# Shaping a nanobody against a PRC-barrel protein

The target is a PRC-barrel domain containing protein from Halobacteria.

Target sequence: MPELTEDDVANAVVDGEGNRIGIVADVEDGTAYVDPADDLAGPLKTKLDWGADTKDTYPLRNDAIADVTDDEVRLRDEYVGH

Starting nanobody, numbered sequentially along its chain: QWQLVESGGGLVQAGGSLRLSCTASGFTFSRFVMGWYRQTAGNEREWVAFIKPDGRTNYADSVKGRFTISRDNAKNTVYLQMNSLKPEDTAVYYCAAIDTSIRGGSRDNFYWGQGTPVTVSS

Modelled complex:
Amino acid sequence: MPELTEDDVANAVVDGEGNRIGIVADVEDGTAYVDPADDLAGPLKTKLDWGADTKDTYPLRNDAIADVTDDEVRLRDEYVGH
Amino acid sequence: QWQLVESGGGLVQAGGSLRLSCTASGFTFSRFVMGWYRQTAGNEREWVAFIKPDGRTNYADSVKGRFTISRDNAKNTVYLQMNSLKPEDTAVYYCAAIDTSIRGGSRDNFYWGQGTPVTVSS
Repeated sequence: MPELTEDDVANAVVDGEGNRIGIVADVEDGTAYVDPADDLAGPLKTKLDWGADTKDTYPLRNDAIADVTDDEVRLRDEYVGH
Repeated sequence: QWQLVESGGGLVQAGGSLRLSCTASGFTFSRFVMGWYRQTAGNEREWVAFIKPDGRTNYADSVKGRFTISRDNAKNTVYLQMNSLKPEDTAVYYCAAIDTSIRGGSRDNFYWGQGTPVTVSS
């Protein structure tokens, strides 16, 4: 499992199809808090357990992450907007 | 006290270009993640681009290939070069600074400028 740190703030969050769906706004205790793109698809929100509540940021479960690079947090292939 | 001051907004024809600037004071600019958000009427602010202290960048898909973020740490300034502008780029553009040393799950670690309006006419 990739370990997230404060150095990952401002990394793009990329879904299983390569779409940029948000940006890491904060990291607390190894968990990324994502500021989602304005057009984030409803099915992808559901898969990430990001509820209907309006929030500034949402926690990204580490088990959804396939890879962490210098500039991206890449989700597993099943996390797609359809 | 800290301050972020944006400039460079205005009216431009579709297909045109603008360069926004944001000058920071009152904090250690070189260690902050800097970025740009934008807000259209009736909507929440949306992120546009970020640049890390080491110069690595990320862009929203809607602007990638058209906008370029850069920073000049000696001048405490971040820039947004906006090319190939479209009417849908019309918004108030906000400079943001992110303090990664502060925990803030509700953007409590963000510092914001006052905004600079950009209008792109067809």

Every structure and every effect on binding described here is a computational prediction, not a measurement.

## CDR2 and CDR3 on an acidic surface

The first candidate carries K52Y and R56N in the binder's CDR2. K52 hydrogen-bonds to target N11 and the backbones of D7 and D70, while R56 forms a salt bridge with target D70. Compared with the starting design, the pair produces looser predicted binding. No reliable bound arrangement emerges, plausibly because two positive charges have been removed from an acidic patch. The starting design remains the parent, the best design so far, on which the next candidate is built.

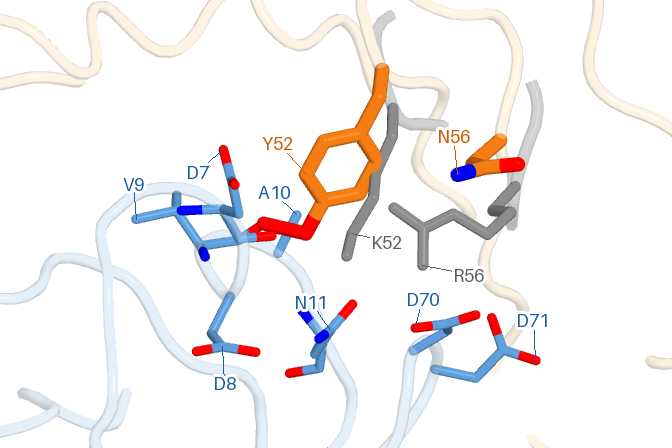
K52Y and R56N beside target D7, N11 and D70, with old side chains gray, new ones orange and target residues blue. In every panel, a dashed line is a polar contact in that particular model; only those that persist from model to model count as bonds in the text.

Next come F50T, T100I, G104M and N109R. F50 rests on target A10 and I23, and T100 on target V9. The G104 backbone hydrogen-bonds to target D26 and E28, and N109 to the backbone of target A25. This binder is predicted to stick less well than the parent. Its placement is uncertain, and although lost aromatic packing could contribute, the four effects cannot be separated.

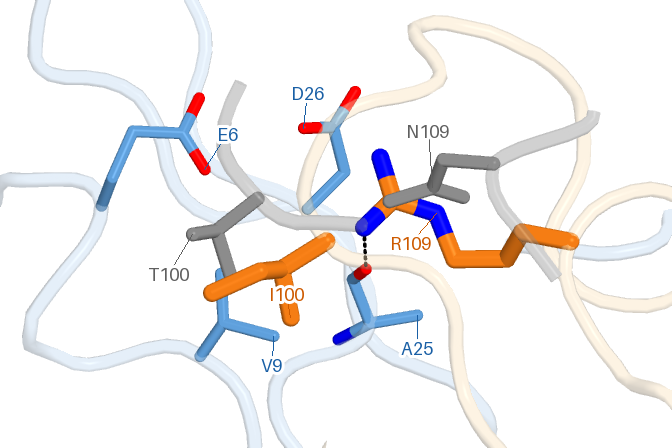
N109R and T100I with target E6, V9, A25 and D26.

Another candidate combines V33P, N58V, S106Y and R107M. V33 and S106 only graze the target. N58 hydrogen-bonds to target R20 and the backbones of A10 and D71, and R107 pairs with target D35 in a salt bridge. Against the parent, the set is predicted to make a better binder, and it becomes the new parent. P33 now sits against target A10, V58 against A12, Y106 against K55, and M107 against D35 and T57. Added packing may outweigh the lost polar bonds, whose value is partly offset by the cost of shedding water.

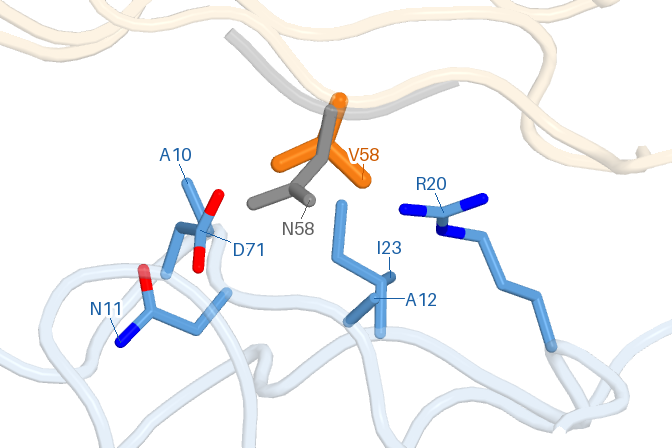
N58V among target A10, A12, R20 and D71.

R103E and N109S alter CDR3, where R103 lies against target E28 and N109 bonds to the target's A25 backbone. Together they produce looser modelled binding than the parent. E103 merely brushes target V27, and S109 keeps no lasting contact. Glutamate probably suits this acidic stretch poorly, while serine may be too short to reach it.

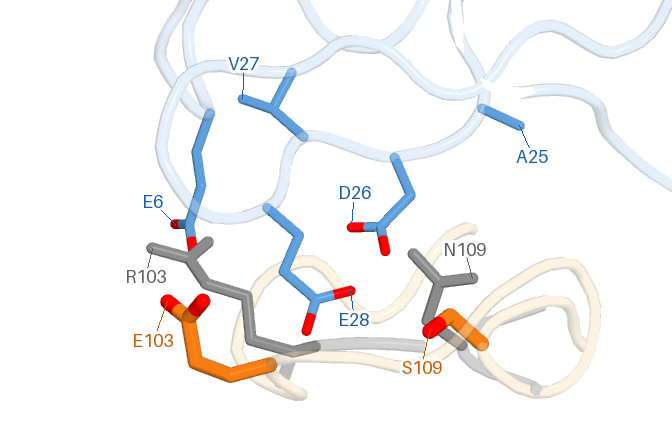
R103E and N109S near target A25, V27 and E28.

R56E, V58T, I98L and T100S span both loops. R56 contacts target D70, V58 meets target A12, and I98 and T100 share target V9. The resulting binder is expected to stick far worse than the parent and has no dependable docking position. Repulsion between E56 and target D70 is one likely contributor.

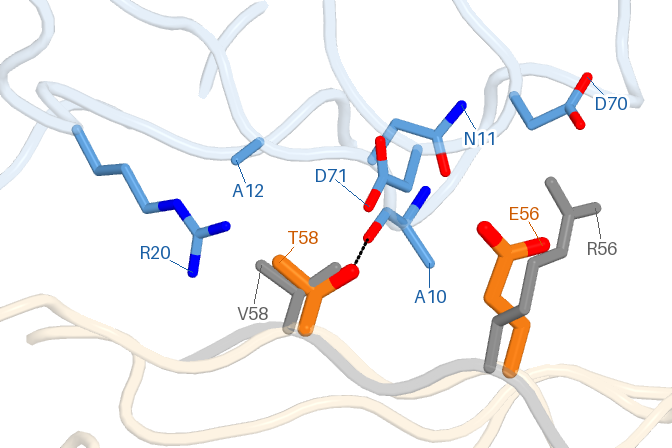
V58T and R56E with target A12, D70 and D71.

The next substitutions are R56D, G104S and G105A. R56 bonds to the target's D70 backbone, G104 bonds through its own backbone to target D26, and G105 skims target D26 and E28. They are predicted to leave a much poorer binder than the parent, with no trustworthy contacts to inspect. An acid again replaces the arginine facing target D70, and losing two glycines may also restrict how CDR3 bends.

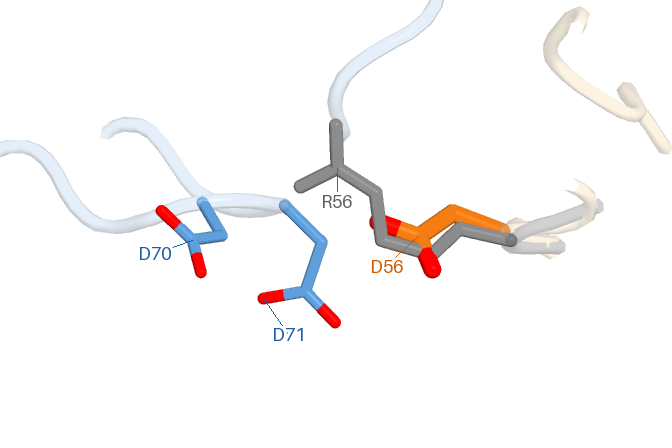
R56D near target D70 and D71, with the candidate laid onto the parent's pose.

## CDR3 along target V9, A25 and D35

Y59Q, T100H and F110M come together. Y59 lightly touches target R20, T100 rests on target V9, and F110 covers target A25. Computed binding is looser than the parent's. Q59 gains a backbone hydrogen bond to target R20 and H100 meets target E6, but M110 holds no steady contact. Binder R103 and G104 also lose contacts, and D61 loses its salt bridge to target R20. The phenylalanine may help seat CDR3, though it is not tested alone.

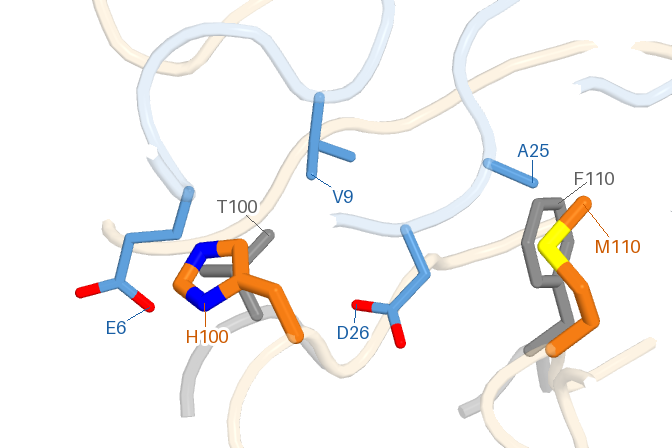
T100H and F110M with target E6, V9 and A25.

M107F and N109Q replace a methionine lying on target D35 and T57 and an asparagine bonded to target A25. The binder bearing them is predicted to stick worse than the parent. F107 lies against target D35 and D56, while Q109 keeps the hydrogen bond and adds contact with target D26. These contacts do not explain the decline.

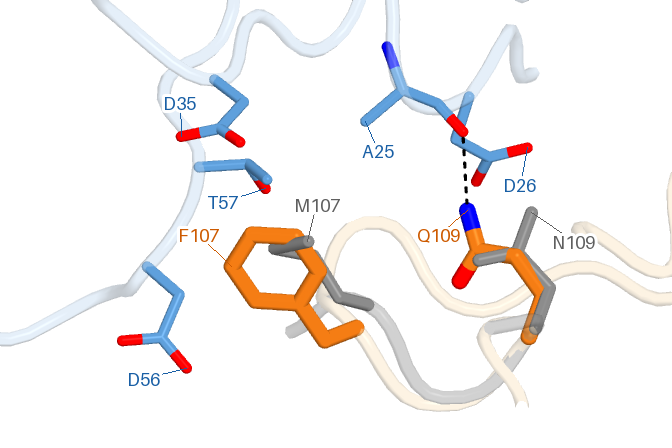
M107F and N109Q beside target A25, D26, D35 and D56.

V58N, T100P and G104S change residues that contact target A12, V9 and D26, respectively. Against the parent, predicted binding is essentially unchanged, and the parent is kept. N58 regains a bond to the target's A10 backbone, P100 leaves target V9, and S104 preserves the backbone bond to target D26. Serine thus seems tolerable at 104 and the T100 contact dispensable, although gains and losses could be cancelling.

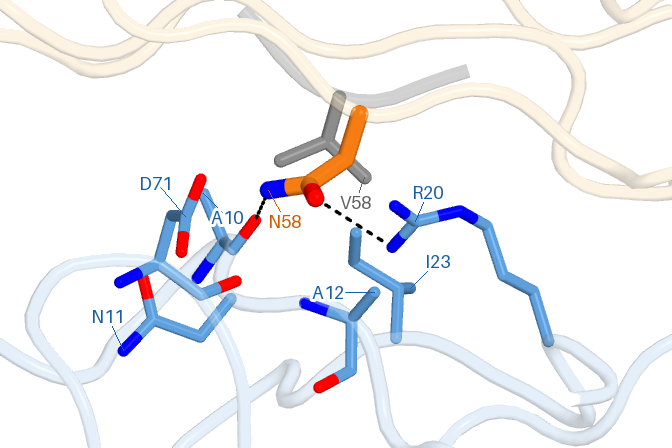
V58N beside target A10, N11 and A12.

G104S now accompanies Y106S, M107F and N109T. In the parent, G104 and N109 bond to target D26 and A25, Y106 leans on target K55, and M107 on target D35 and T57. The combination produces roughly equivalent modelled binding and is not carried forward. S106 and T109 make only glancing contact, but S104 keeps its bond, F107 spans target D35, D56 and T57, and binder G105 gains backbone bonds to target D26 and T57. The loop appears able to trade one set of contacts for another.

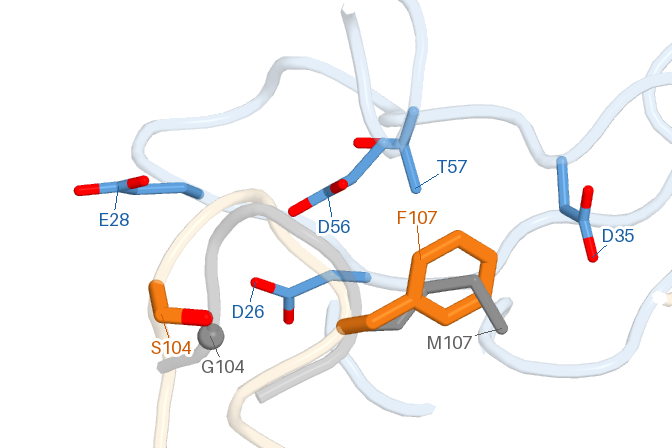
M107F and G104S with target D26, D35, D56 and T57.

## The nonpolar patch at target A10, A12 and I23

F50R, V58L and R103W replace residues resting on the target: F50 on A10 and I23, V58 on A12, and R103 on E28. This binder is predicted to stick far worse than the parent and cannot be placed reliably. Putting a charge on a nonpolar patch while removing one beside an acid probably mismatches both sites.

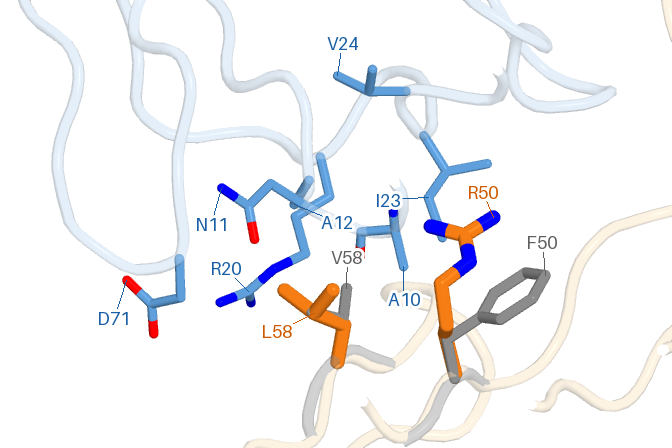
F50R and V58L near target A10, A12 and I23, with the candidate laid onto the parent's pose.

In F50H, G104R and F110L, the outgoing phenylalanines cover target A10, I23 and A25, and the glycine bonds to target D26. The set is predicted to make a much poorer binder than the parent, again without a credible bound arrangement. Histidine is more polar than phenylalanine, leucine lacks its flat face, and arginine may crowd the loop, so any of them could contribute.

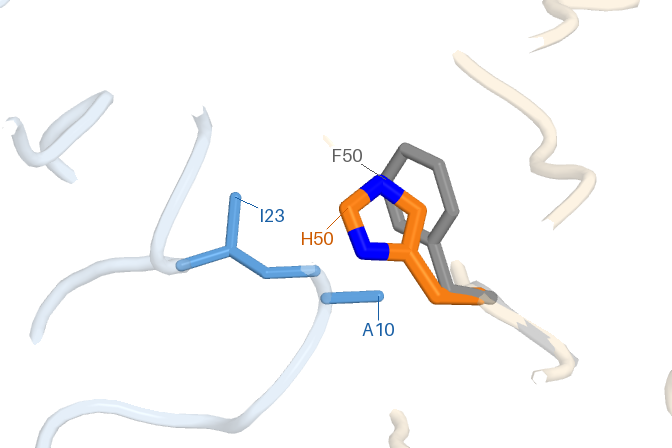
F50H beside target A10 and I23, with the candidate superimposed on the parent's pose.

V58F and M107Y put aromatic rings where valine meets target A12 and methionine meets target D35 and T57. They produce far looser computed binding than the parent, and the geometry is unresolved. Since a ring at 107 appears tolerable in one earlier combination, crowding at 58 is a reasonable suspect, though tyrosine's hydroxyl could also matter.

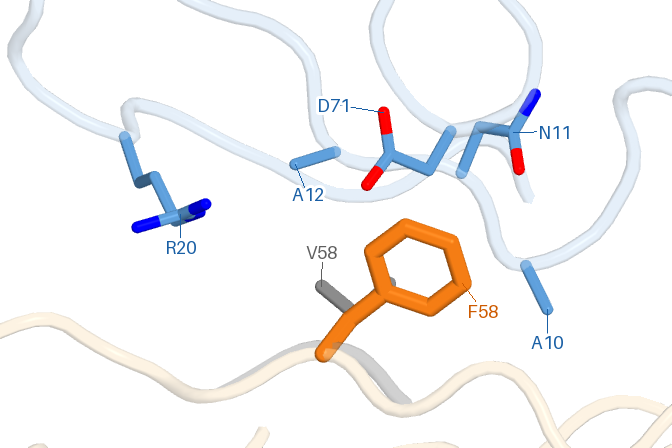
V58F near target A12, R20 and D71, with the candidate laid onto the parent's pose.

## The contact loops and their margins

D54G, T57E and I102R affect the binder's periphery. Its D54 and T57 have no lasting target contact, and I102 grazes target D26. The binder bearing them is predicted to stick better than the parent and takes its place. E57 only brushes target D71, and R102 target D26. Elsewhere, Y59 gains a backbone bond to target R20 and Y106 reaches target D56, while the R56 hydrogen bond and D61 salt bridge to the target disappear. The contacts offer no clear explanation, but glycine may ease the CDR2 turn, and arginine may suit the acidic surroundings.

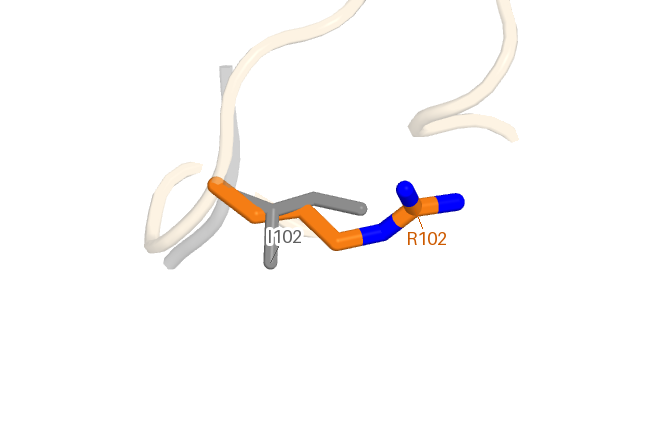
I102R, with no target residue close enough to be drawn.

S101H and G104Y enlarge two CDR3 residues. S101 has no steady contact, whereas the G104 backbone bonds to target D26 and E28. Against the new parent, they are predicted to leave a much poorer binder. Neither new residue engages the target, and binder Y59 and M107 lose their contacts with target R20 and D35. Bulk at 104 probably displaces the loop, consistent with the methionine and arginine candidates.

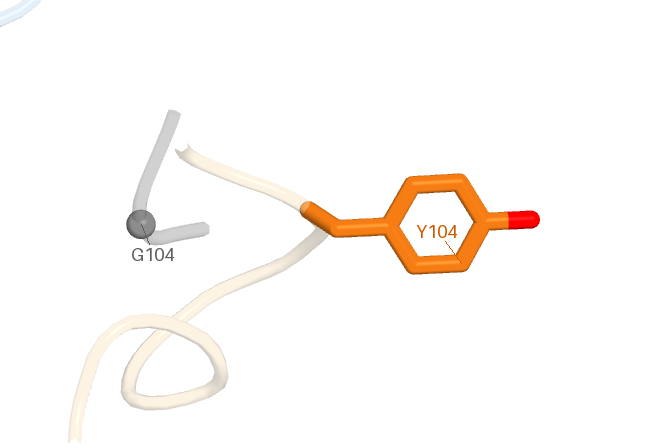
G104Y, with the parent laid onto the new pose and no target residue near enough to draw.

V58H, R102Y, M107V and F110I follow. V58 contacts target A12 and D71, R102 skims target D26, M107 spans target D35, D56 and T57, and F110 covers target A25. Predicted binding is far looser than the parent's, with no reliable placement. Histidine may crowd position 58, and side chains that branch near the backbone may fit poorly at 107 and 110.

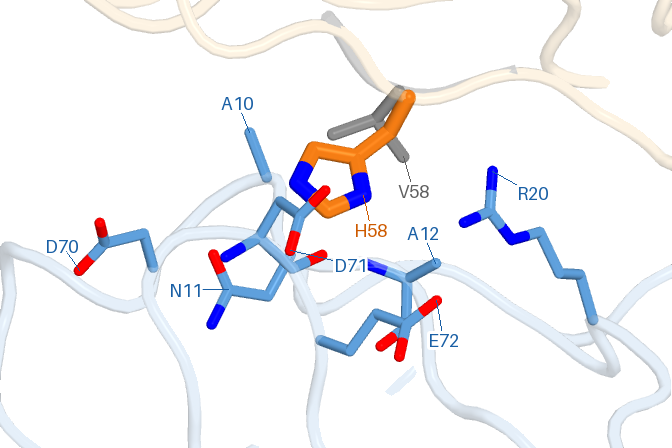
V58H near target A12, R20 and D71, with the candidate superimposed on the parent's pose.

F50I and R103G remove the ring on target A10 and I23 and the arginine now salt-bridged to target E28. This binder is expected to stick far worse than the parent and finds no convincing position. Isoleucine is still nonpolar, so shape may matter at 50, but losing R103 could equally be responsible.

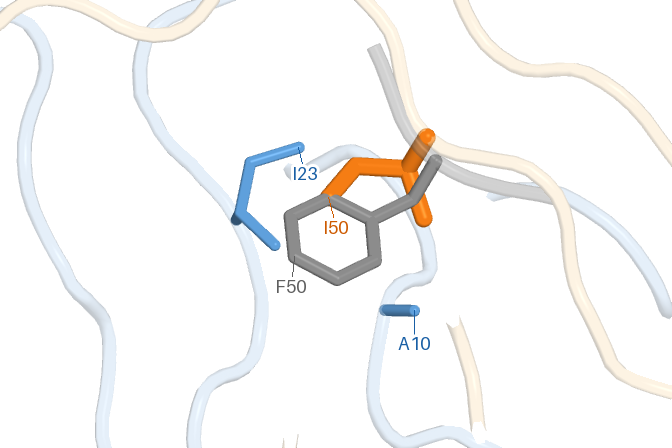
F50I beside target A10 and I23.

R31L, V58N, I98V and M107R include two returns to starting residues. R31 makes no steady contact, V58 meets target A12 and D71, I98 target V9, and M107 target D35, D56 and T57. The set is predicted to make a far poorer binder than the parent. L31 stays out of contact, V98 still meets target V9, N58 recovers its hydrogen bonds, and R107 recovers its salt bridge. However, P33 shifts from target A10 to V9, and binder Y59 and N109 lose their hydrogen bonds. The restored polar contacts may come at the expense of the wider fit.

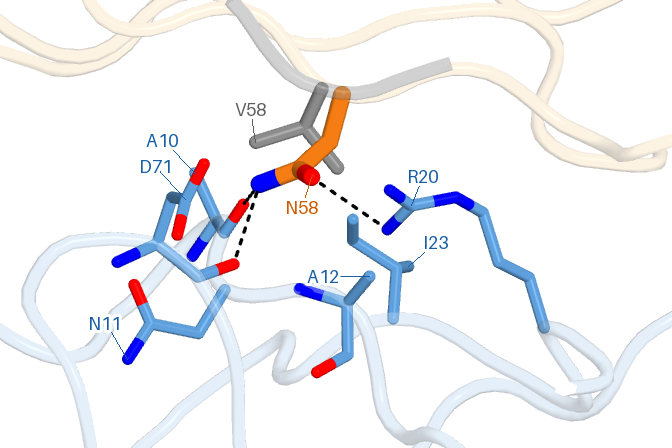
V58N among target A10, A12, R20 and D71.

M34I and D108S change CDR1 and CDR3 residues that have no steady target contact. Compared with the parent, they produce tighter predicted binding, and both are kept. Neither new residue engages the target, so contacts do not explain the gain. Removing a negative charge may ease the approach to an acidic surface, or isoleucine may adjust the binder's internal packing.

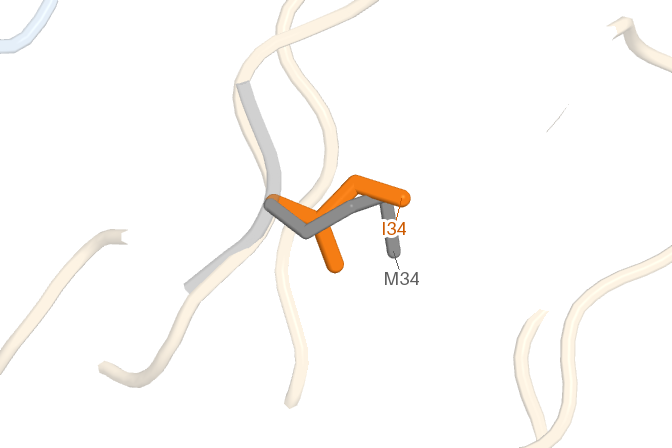
M34I, with no target residue close enough to be drawn.

## The whole interface

The best design overall carries V33P, M34I, D54G, T57E, N58V, I102R, S106Y, R107M and D108S. It is predicted to bind far better than the starting nanobody, with moderate confidence in the modelled interface.

Final sequence: QWQLVESGGGLVQAGGSLRLSCTASGFTFSRFPIGWYRQTAGNEREWVAFIKPGGREVYADSVKGRFTISRDNAKNTVYLQMNSLKPEDTAVYYCAAIDTSRRGGYMSNFYWGQGTPVTVSS

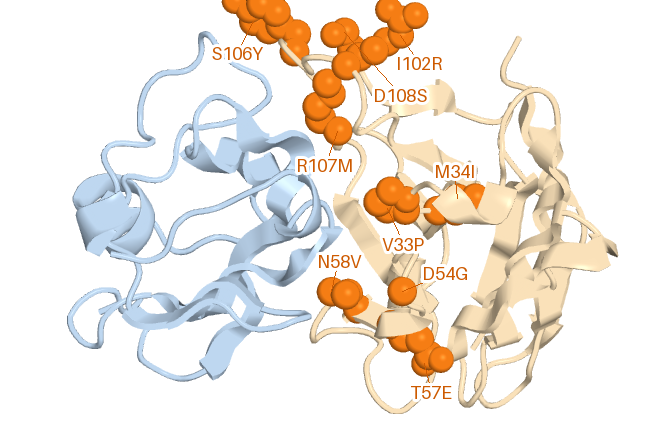
The final complex, with the target pale blue, the binder pale orange and side chains that differ from the start as orange spheres.

The predictions favor nonpolar cover for the target's small hydrophobic residues. Binder P33, W47, F50 and V58 cover target A10, A12 and I23, while I98 meets target V9 and F110 meets target A25. Phenylalanine appears preferred at 50 and 110, and a compact residue at 58. Methionine at 107 lies across target D35, D56 and T57, and designs that carry it can outperform those with a salt-bridging arginine there.

Around that packing, the predictions favor positive side chains facing acidic sites, with K52 and R56 near target D70 and R103 at target E28. Position 104 is best kept small, as glycine or perhaps serine, so that its backbone can reach target D26. Positions with little direct contact also merit attention, since two improvements arise there.

The predictions argue against acids at 56 or 103, bulk at 58 or 104, and giving up either phenylalanine. Because every candidate changes several residues, these preferences are inferences from recurring patterns.